User: What is the target?

Expert: It is the sporulation protein YlmC, a member of the PRC-barrel domain family, from the Terrabacteria group. The sequence may cover just one domain.

User: Here are the starting sequences.

Target: MNTESGTMMGLHDSGQMLADPGQDIRGRKVQDRDGNDVGKVDDLLVDTEHQKVRLLRVEHGGLFGIGATPVFIPVEAVERVTDDEVGIDRSRIQVADAPPYDPELVDRDEYFNKLYNYYGYAPYWSPGYIPPSRGFFR

Minibinder, 73 residues: GPETDEERFDRVAAKAEAEFEAVMASDPSEREARFLALSAELKAKYAGNRVDMAAVKFIIRQFRKHVPIHKPQ

The two are predicted to dock like this:
């Protein structure tokens, strides 16, 4: 598997411009498929080669306050975007069960491969990847 | 009627939260060891059900940043 094409950088730190600036959805609330709160988009992971958003970094599960470890959600799971909200096609339970990211304990490339596999998507750097033909992140 | 997955998640999360709150109330010198022990205990206790495990993982994420963890070696 070619892990070099999986190099991503947080938009906050990159100085990069998105190919589609309208896709900068940082600050929007994330809701699961049933309308339950998942958190807020606090950063985006960008494929720096193509200037495309690949993952949402979502912080904070409301009830327990500030400082929760963030979760990552592939953009392929996004089914709707409004000015205020991002809707995903998974439940908050499925998001909670996703592989945790702890950079002190897990290799970054290994983590993102596990994450894409968990959600049932081919990683965007893989030979089997089929880009979305519709939706907000097409 | 029967308990939904969402109700089960919330019930297990509330139970786990109370246990981690007790860890946070303990002596700072003991918190790391107690956090790690409780995390392992709850993961083992709830390993048989994905909804329960998701709730445990969710709660661990809420408390992890508040407990300094000394890295091995």
């Amino acid at each position: 598997m070619n892990t070099e094409s999986g190099t991503m950088m947080g938009l906050h730190d990159s100085g990069q411009m998105l190919a589609d600036p309208g896709q900068d959805i940082r600050g929007r609330k994330v809701q699961d498929r049933d309308g339950n709160d998942v958190g807020k988009v606090d950063d985006l992971l960008v494929d720096t080669e193509h200037q495309k958003v690949r993952l949402l970094r979502v912080e904070h599960g409301g009830l327990f306050g500030i400082g929760a470890t963030p979760v990552f959600i592939p953009v392929e799971a996004v089914e709707r975007v409004t000015d205020d909200e991002v809707g995903i096609d998974r439940s908050r339970i499925q998001v909670a069960d996703a592989p945790p990211y702890d950079p002190e304990l897990v290799d970054r490339d290994e983590y993102f491969n596990k994450l894409y596999n968990y959600y049932g998507y081919a990683p965007y750097w893989s030979p089997g990847y089929i880009p979305p033909s519709r939706g907000f992140f097409r | 009627g029967p308990e939904t997955d969402e109700e089960r998640f919330d019930r297990v999360a509330a139970k786990a939260e109370a246990e981690f709150e007790a860890v946070m109330a303990s002596d700072p010198s003991e918190r790391e060891a107690r956090f790690l022990a409780l995390s392992a205990e709850l993961k083992a206790k709830y390993a048989g059900n994905r909804v329960d495990m998701a709730a445990v993982k969710f709660i661990i994420r809420q408390f992890r940043k508040h407990v300094p963890i000394h890295k091995p070696q």

Where is the site?

Expert: Helices 1 and 3 of the binder face a helical stretch of the target, from Arg92 to Asp97, and a glycine-rich loop that includes the target's Phe64 and Thr69. All structures and binding outcomes here are computed, and none has been measured.

User: What does K71Y do to the binder?

Expert: It is predicted to be harmless, with no real gain. In the binder's tail loop, Lys71 forms a salt bridge with the target's Glu104. Tyrosine instead packs against Glu104 and Leu105 and hydrogen-bonds to Asp102, apparently an even trade. The starting sequence remains the working design.

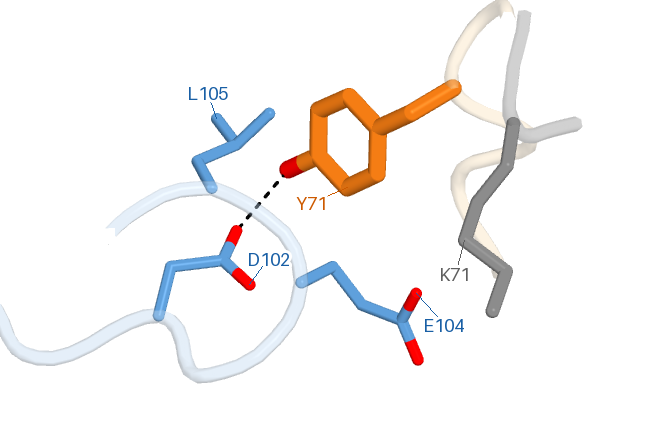
K71Y near Asp102, Glu104 and Leu105, with the old side chain gray, the new one orange and target residues blue. In every panel, a dashed line is a polar contact in that particular model; some don't hold up in repeat predictions, and the text doesn't count them.

User: And F9V, in helix 1?

Expert: Predicted affinity falls sharply. Phe9 rests against the target's Arg92, Ile93 and Ala96, and the valine mutant cannot be placed with confidence. Valine is hydrophobic too, but probably too short to span that surface.

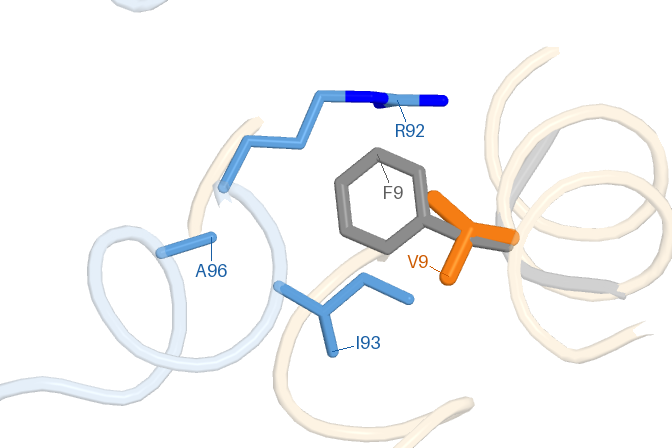
F9V overlaid on the earlier pose, with target Arg92, Ile93 and Ala96.

User: How does F58L fare in helix 3?

Expert: It comes out far behind in the prediction. Phe58 packs against the target's Phe64, whereas leucine meets His60. The binder also loses contacts elsewhere, including the backbone hydrogen bond from its Arg61 to the target's Thr69. The aromatic ring may help seat the whole helix.

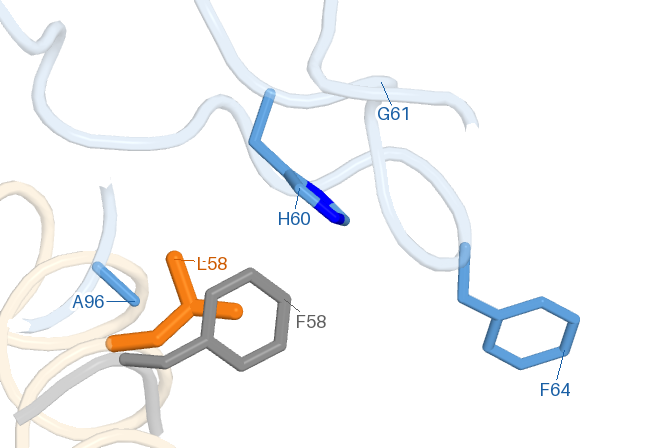
F58L with target His60, Phe64 and Ala96.

User: What about E6W?

Expert: It is expected to reduce affinity greatly. Glu6, in helix 1, sits near the target's like-charged Asp32 and Asp34, but it also pairs with Arg92 and touches Ile93. Tryptophan yields no reliable pose, suggesting that the salt bridge is worth more than the repulsion costs, or that the ring is too bulky.

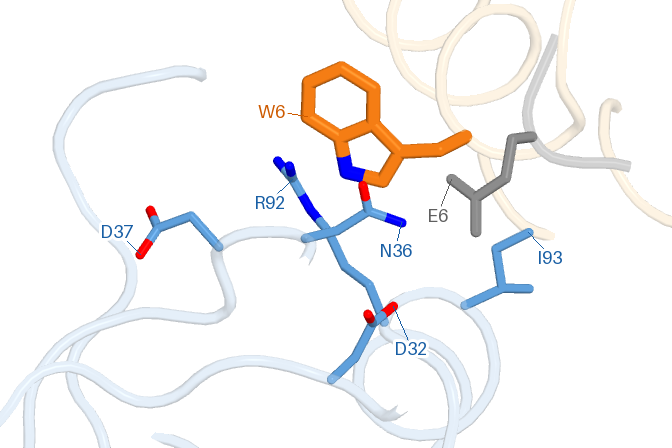
E6W with target Asp32, Arg92 and Ile93.

User: What happens with R61Q?

Expert: The calculation strongly disfavors it. From helix 3, Arg61 lies against the target's Thr69, Val71 and Ala96 and hydrogen-bonds to the backbones of Thr69 and Ala96. Glutamine stays in touch with Thr69 and meets Pro100, but loses Val71 and Ala96. The binder shifts, and its new contacts apparently fail to replace those lost along the target's helix.

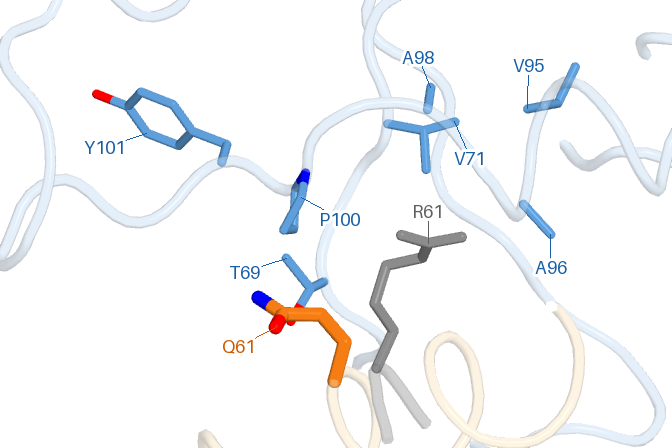
R61Q with target Thr69, Val71, Ala96 and Pro100.

User: And H66D?

Expert: It is predicted to be very harmful. His66, late in helix 3, only grazes the target's Ile66, yet aspartate leaves the binding pose uncertain. So slight a contact explains little, though a negative charge may be unwelcome beside this hydrophobic part of the loop.

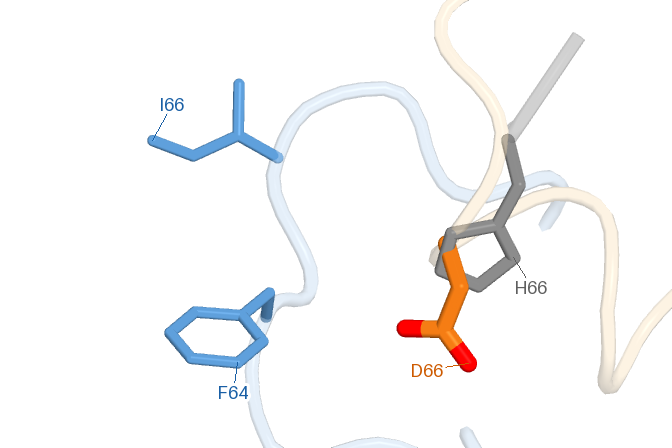
H66D with target Phe64 and Ile66.

User: How about R64G?

Expert: Predicted affinity drops steeply. Arg64, in helix 3, forms a salt bridge with the target's Asp102, and the mutant has no dependable placement. Glycine removes the side chain, and its flexibility may also loosen the helix.

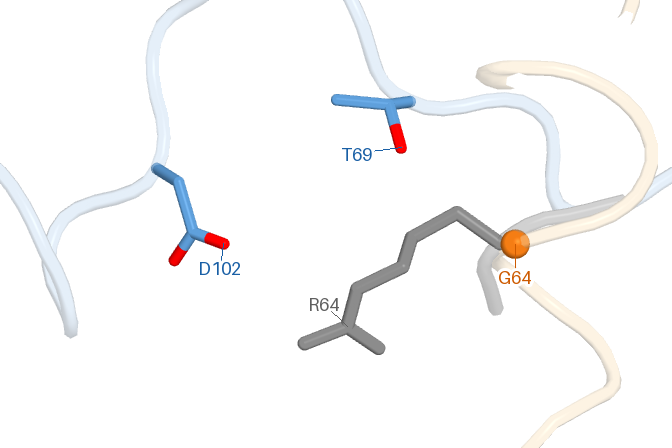
R64G overlaid on the earlier pose, with target Thr69 and Asp102.

User: What does R61S do?

Expert: It comes out behind in the prediction, though less so than glutamine. Serine's backbone still hydrogen-bonds to the target's Thr69, but arginine's packing and its bond to Ala96 are gone. The binder's Phe9, Val51 and Ala54 also lose contacts with the target's helix. Both replacements suggest that arginine's reach between loop and helix matters.

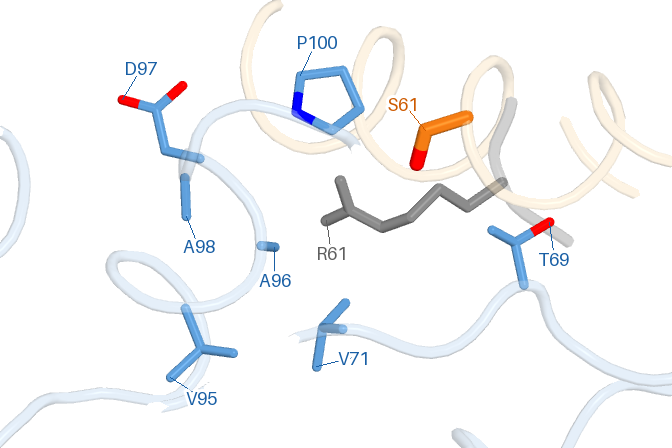
R61S with target Thr69, Val71 and Ala96.

User: And K65T?

Expert: This mutation is expected to reduce affinity. Lys65, in helix 3, runs along the target's Gly67, Ala68 and Thr69 and hydrogen-bonds to the Ala68 backbone. Threonine bonds to the Gly67 backbone instead and no longer reaches Thr69. Its branched side chain may also suit a helix poorly.

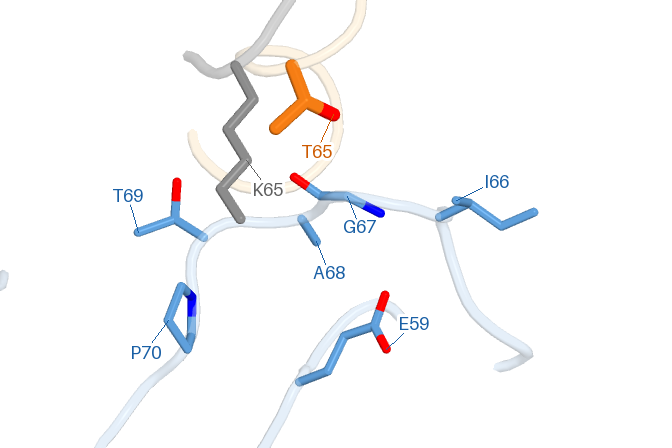
K65T with target Gly67, Ala68 and Thr69.

User: How does H66F compare?

Expert: Predicted affinity is essentially unchanged. Phenylalanine packs against the target's Ile66, which histidine hardly meets, while the binder's Lys71 loses its salt bridge to Glu104. The position seems to accept a hydrophobic ring far more readily than a carboxylate. The working design is still the starting sequence.

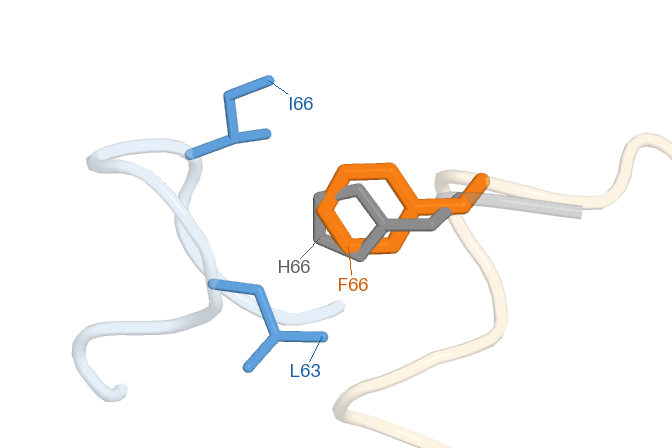
H66F with target Leu63 and Ile66.

User: What about K57I?

Expert: It is heavily disfavored by the calculation. Lys57, in helix 3, packs against the target's Asp97, pairs with its charge and hydrogen-bonds to its backbone. Isoleucine can make neither polar interaction, which probably explains why no convincing complex emerges.

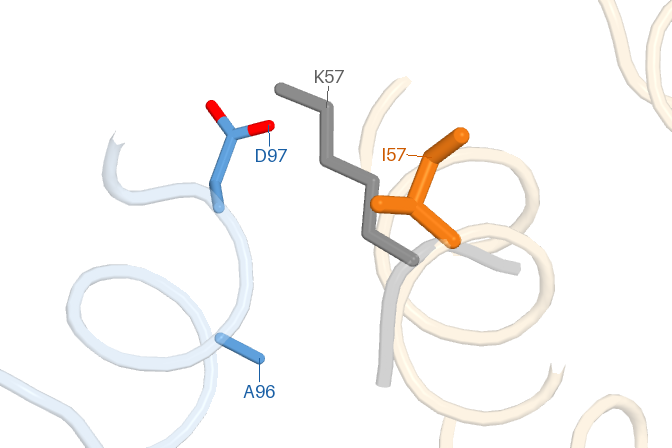
K57I with target Ala96 and Asp97.

User: What happens with K65N?

Expert: Predicted affinity rises, and this mutant becomes the working design. Asparagine gives up lysine's packing and its bond to the target's Ala68, and hydrogen-bonds to the Gly67 backbone. The binder's Lys71 also loses its salt bridge. A small amide suits exposed backbone, but threonine bonds to Gly67 too, so the contacts alone do not account for the gain.

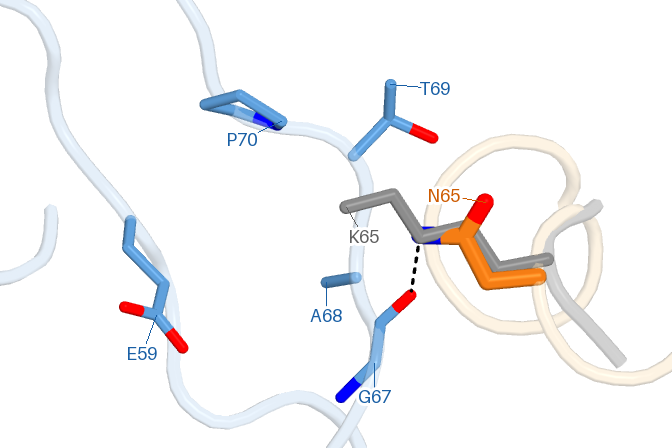
K65N with target Gly67, Ala68 and Thr69.

User: With Asn65 in place, what does Q62L do?

Expert: It is expected to reduce affinity substantially. In the working design, Gln62 of helix 3 lies against the target's Leu63. Leucine might seem a natural partner, yet the mutant has no trustworthy pose. The old contact does not reveal why.

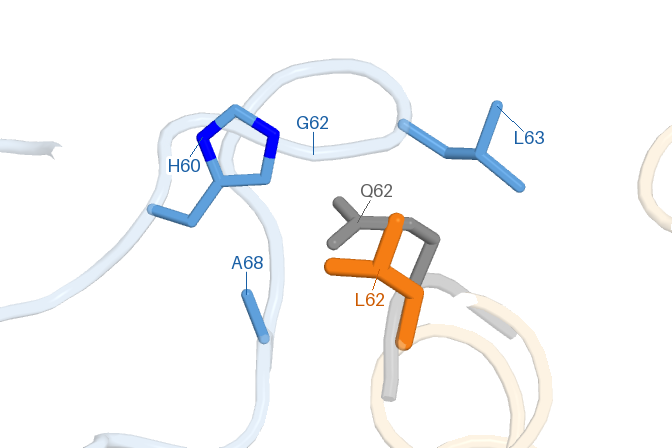
Q62L with target His60, Leu63 and Ala68.

User: And R50P?

Expert: It lands far behind in the prediction. Arg50, early in helix 3, forms a salt bridge with the target's Asp97, while proline makes no lasting contact. The binder's Arg61 and Lys71 also lose packing against Thr69 and Glu104, respectively. Both the missing charge and proline's rigid backbone could contribute.

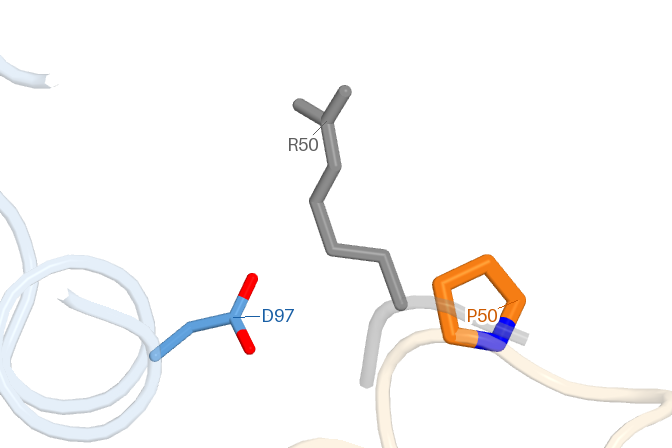
R50P with target Asp97.

User: How does R64F fare?

Expert: It is predicted to be severely harmful. In the working design, Arg64 merely brushes the target's Thr69, yet phenylalanine leaves the binder without a clear position. Since glycine also fares poorly, a charged, helix-friendly residue may matter here, but the Asp102 salt bridge cannot be the whole reason, as it is already absent.

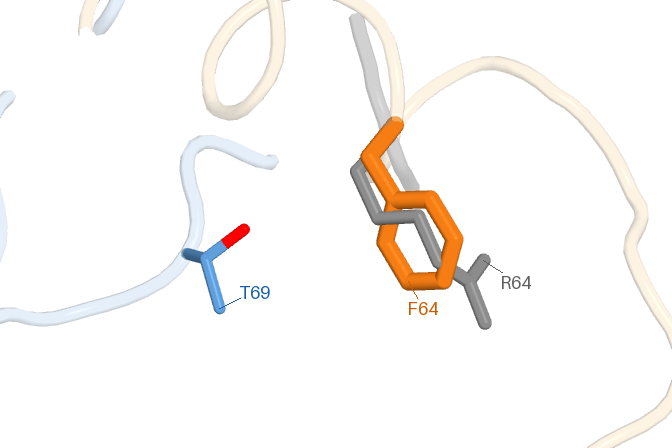
R64F overlaid on the earlier pose, with target Thr69.

User: What about E6K?

Expert: Predicted affinity falls a long way, and the pose becomes unreliable. Lysine could complement the target's Asp32 and Asp34, but it puts a positive charge where Glu6 pairs with Arg92. Together with the tryptophan mutant, this suggests that Arg92 is the neighbor that counts most.

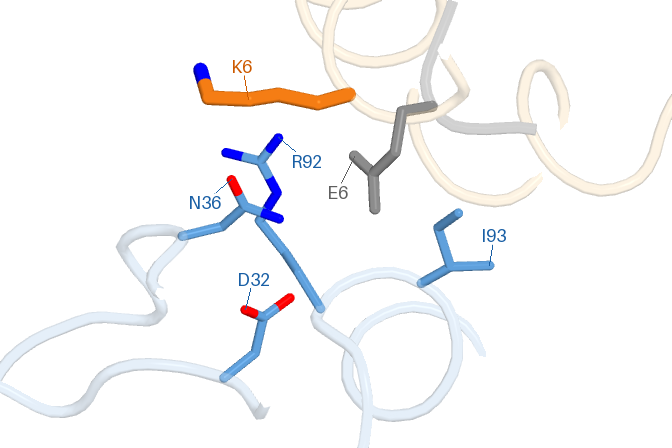
E6K with target Asp32, Arg92 and Ile93.

User: What does M53R do?

Expert: It is expected to enhance affinity, and it joins K65N in the working design. Met53, in helix 3, scarcely reaches the target's Asp97, whereas arginine forms a salt bridge with it. Giving that carboxylate another positive partner alongside the binder's Lys57 is the likely source of the gain.

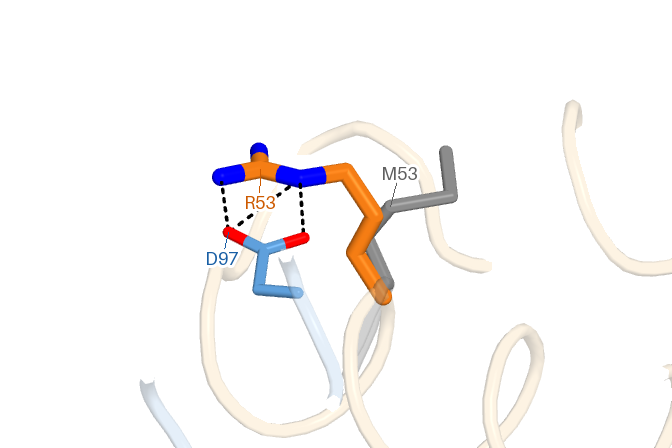
M53R with target Asp97.

User: And F9R?

Expert: The calculation disfavors it by a wide margin. Phe9's packing on the target's Arg92, Ile93 and Ala96 gives way to an unresolved pose. Arginine has the length valine lacks, but brings like charge toward Arg92. Both results point to a need for a broad nonpolar side chain.

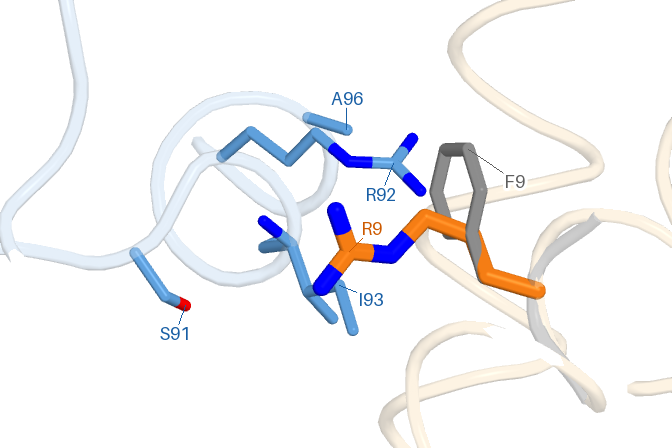
F9R overlaid on the earlier pose, with target Arg92, Ile93 and Ala96.

User: How about K57E?

Expert: It comes out far behind in the prediction. Lysine's interactions with the target's Asp97 vanish, and glutamate only skims Ala96, probably repelled by the aspartate. The binder's Gln62 and His66 also lose packing against the target's loop. Even with Arg53 present, this position appears to need its positive charge.

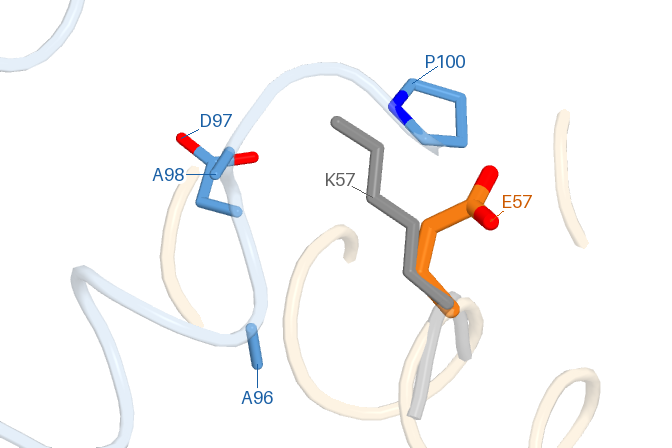
K57E with target Ala96 and Asp97.

User: Which design is best overall?

Expert: The M53R/K65N mutant comes out far ahead of the start in the prediction, with a confidently modelled interface.

Its sequence: GPETDEERFDRVAAKAEAEFEAVMASDPSEREARFLALSAELKAKYAGNRVDRAAVKFIIRQFRNHVPIHKPQ

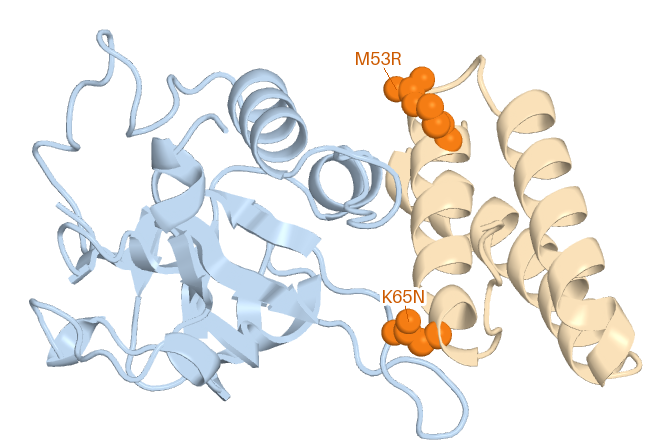
The final complex, with the target pale blue, the binder pale orange and the M53R/K65N side chains as orange spheres.

User: What does this target want from a binder?

Expert: Along the target's helix, the predictions favor matched charges around a hydrophobic patch. The binder's Glu6 and Asp10 pair with Arg92, and its Arg53 and Lys57 pair with Asp97. Between them, Phe9 covers Ile93 and Ala96, with packing also from Val51 and Ala54.

Toward the target's loop, they favor the binder's aromatic Phe58, a long Arg61 linking Thr69 to Ala96, and Asn65 bonding to the Gly67 backbone. Arg50, Gln62 and Arg64 are best kept, though the reasons are less certain. Binder position 66 tolerates histidine or phenylalanine, and position 71 lysine or tyrosine.

The predictions argue against removing or reversing the charge at binder positions 6 and 57, shrinking the side chains at 9, 58 and 61, and adding charge at 9 or an acid at 66. They also disfavor threonine at 65, proline at 50 and glycine at 64.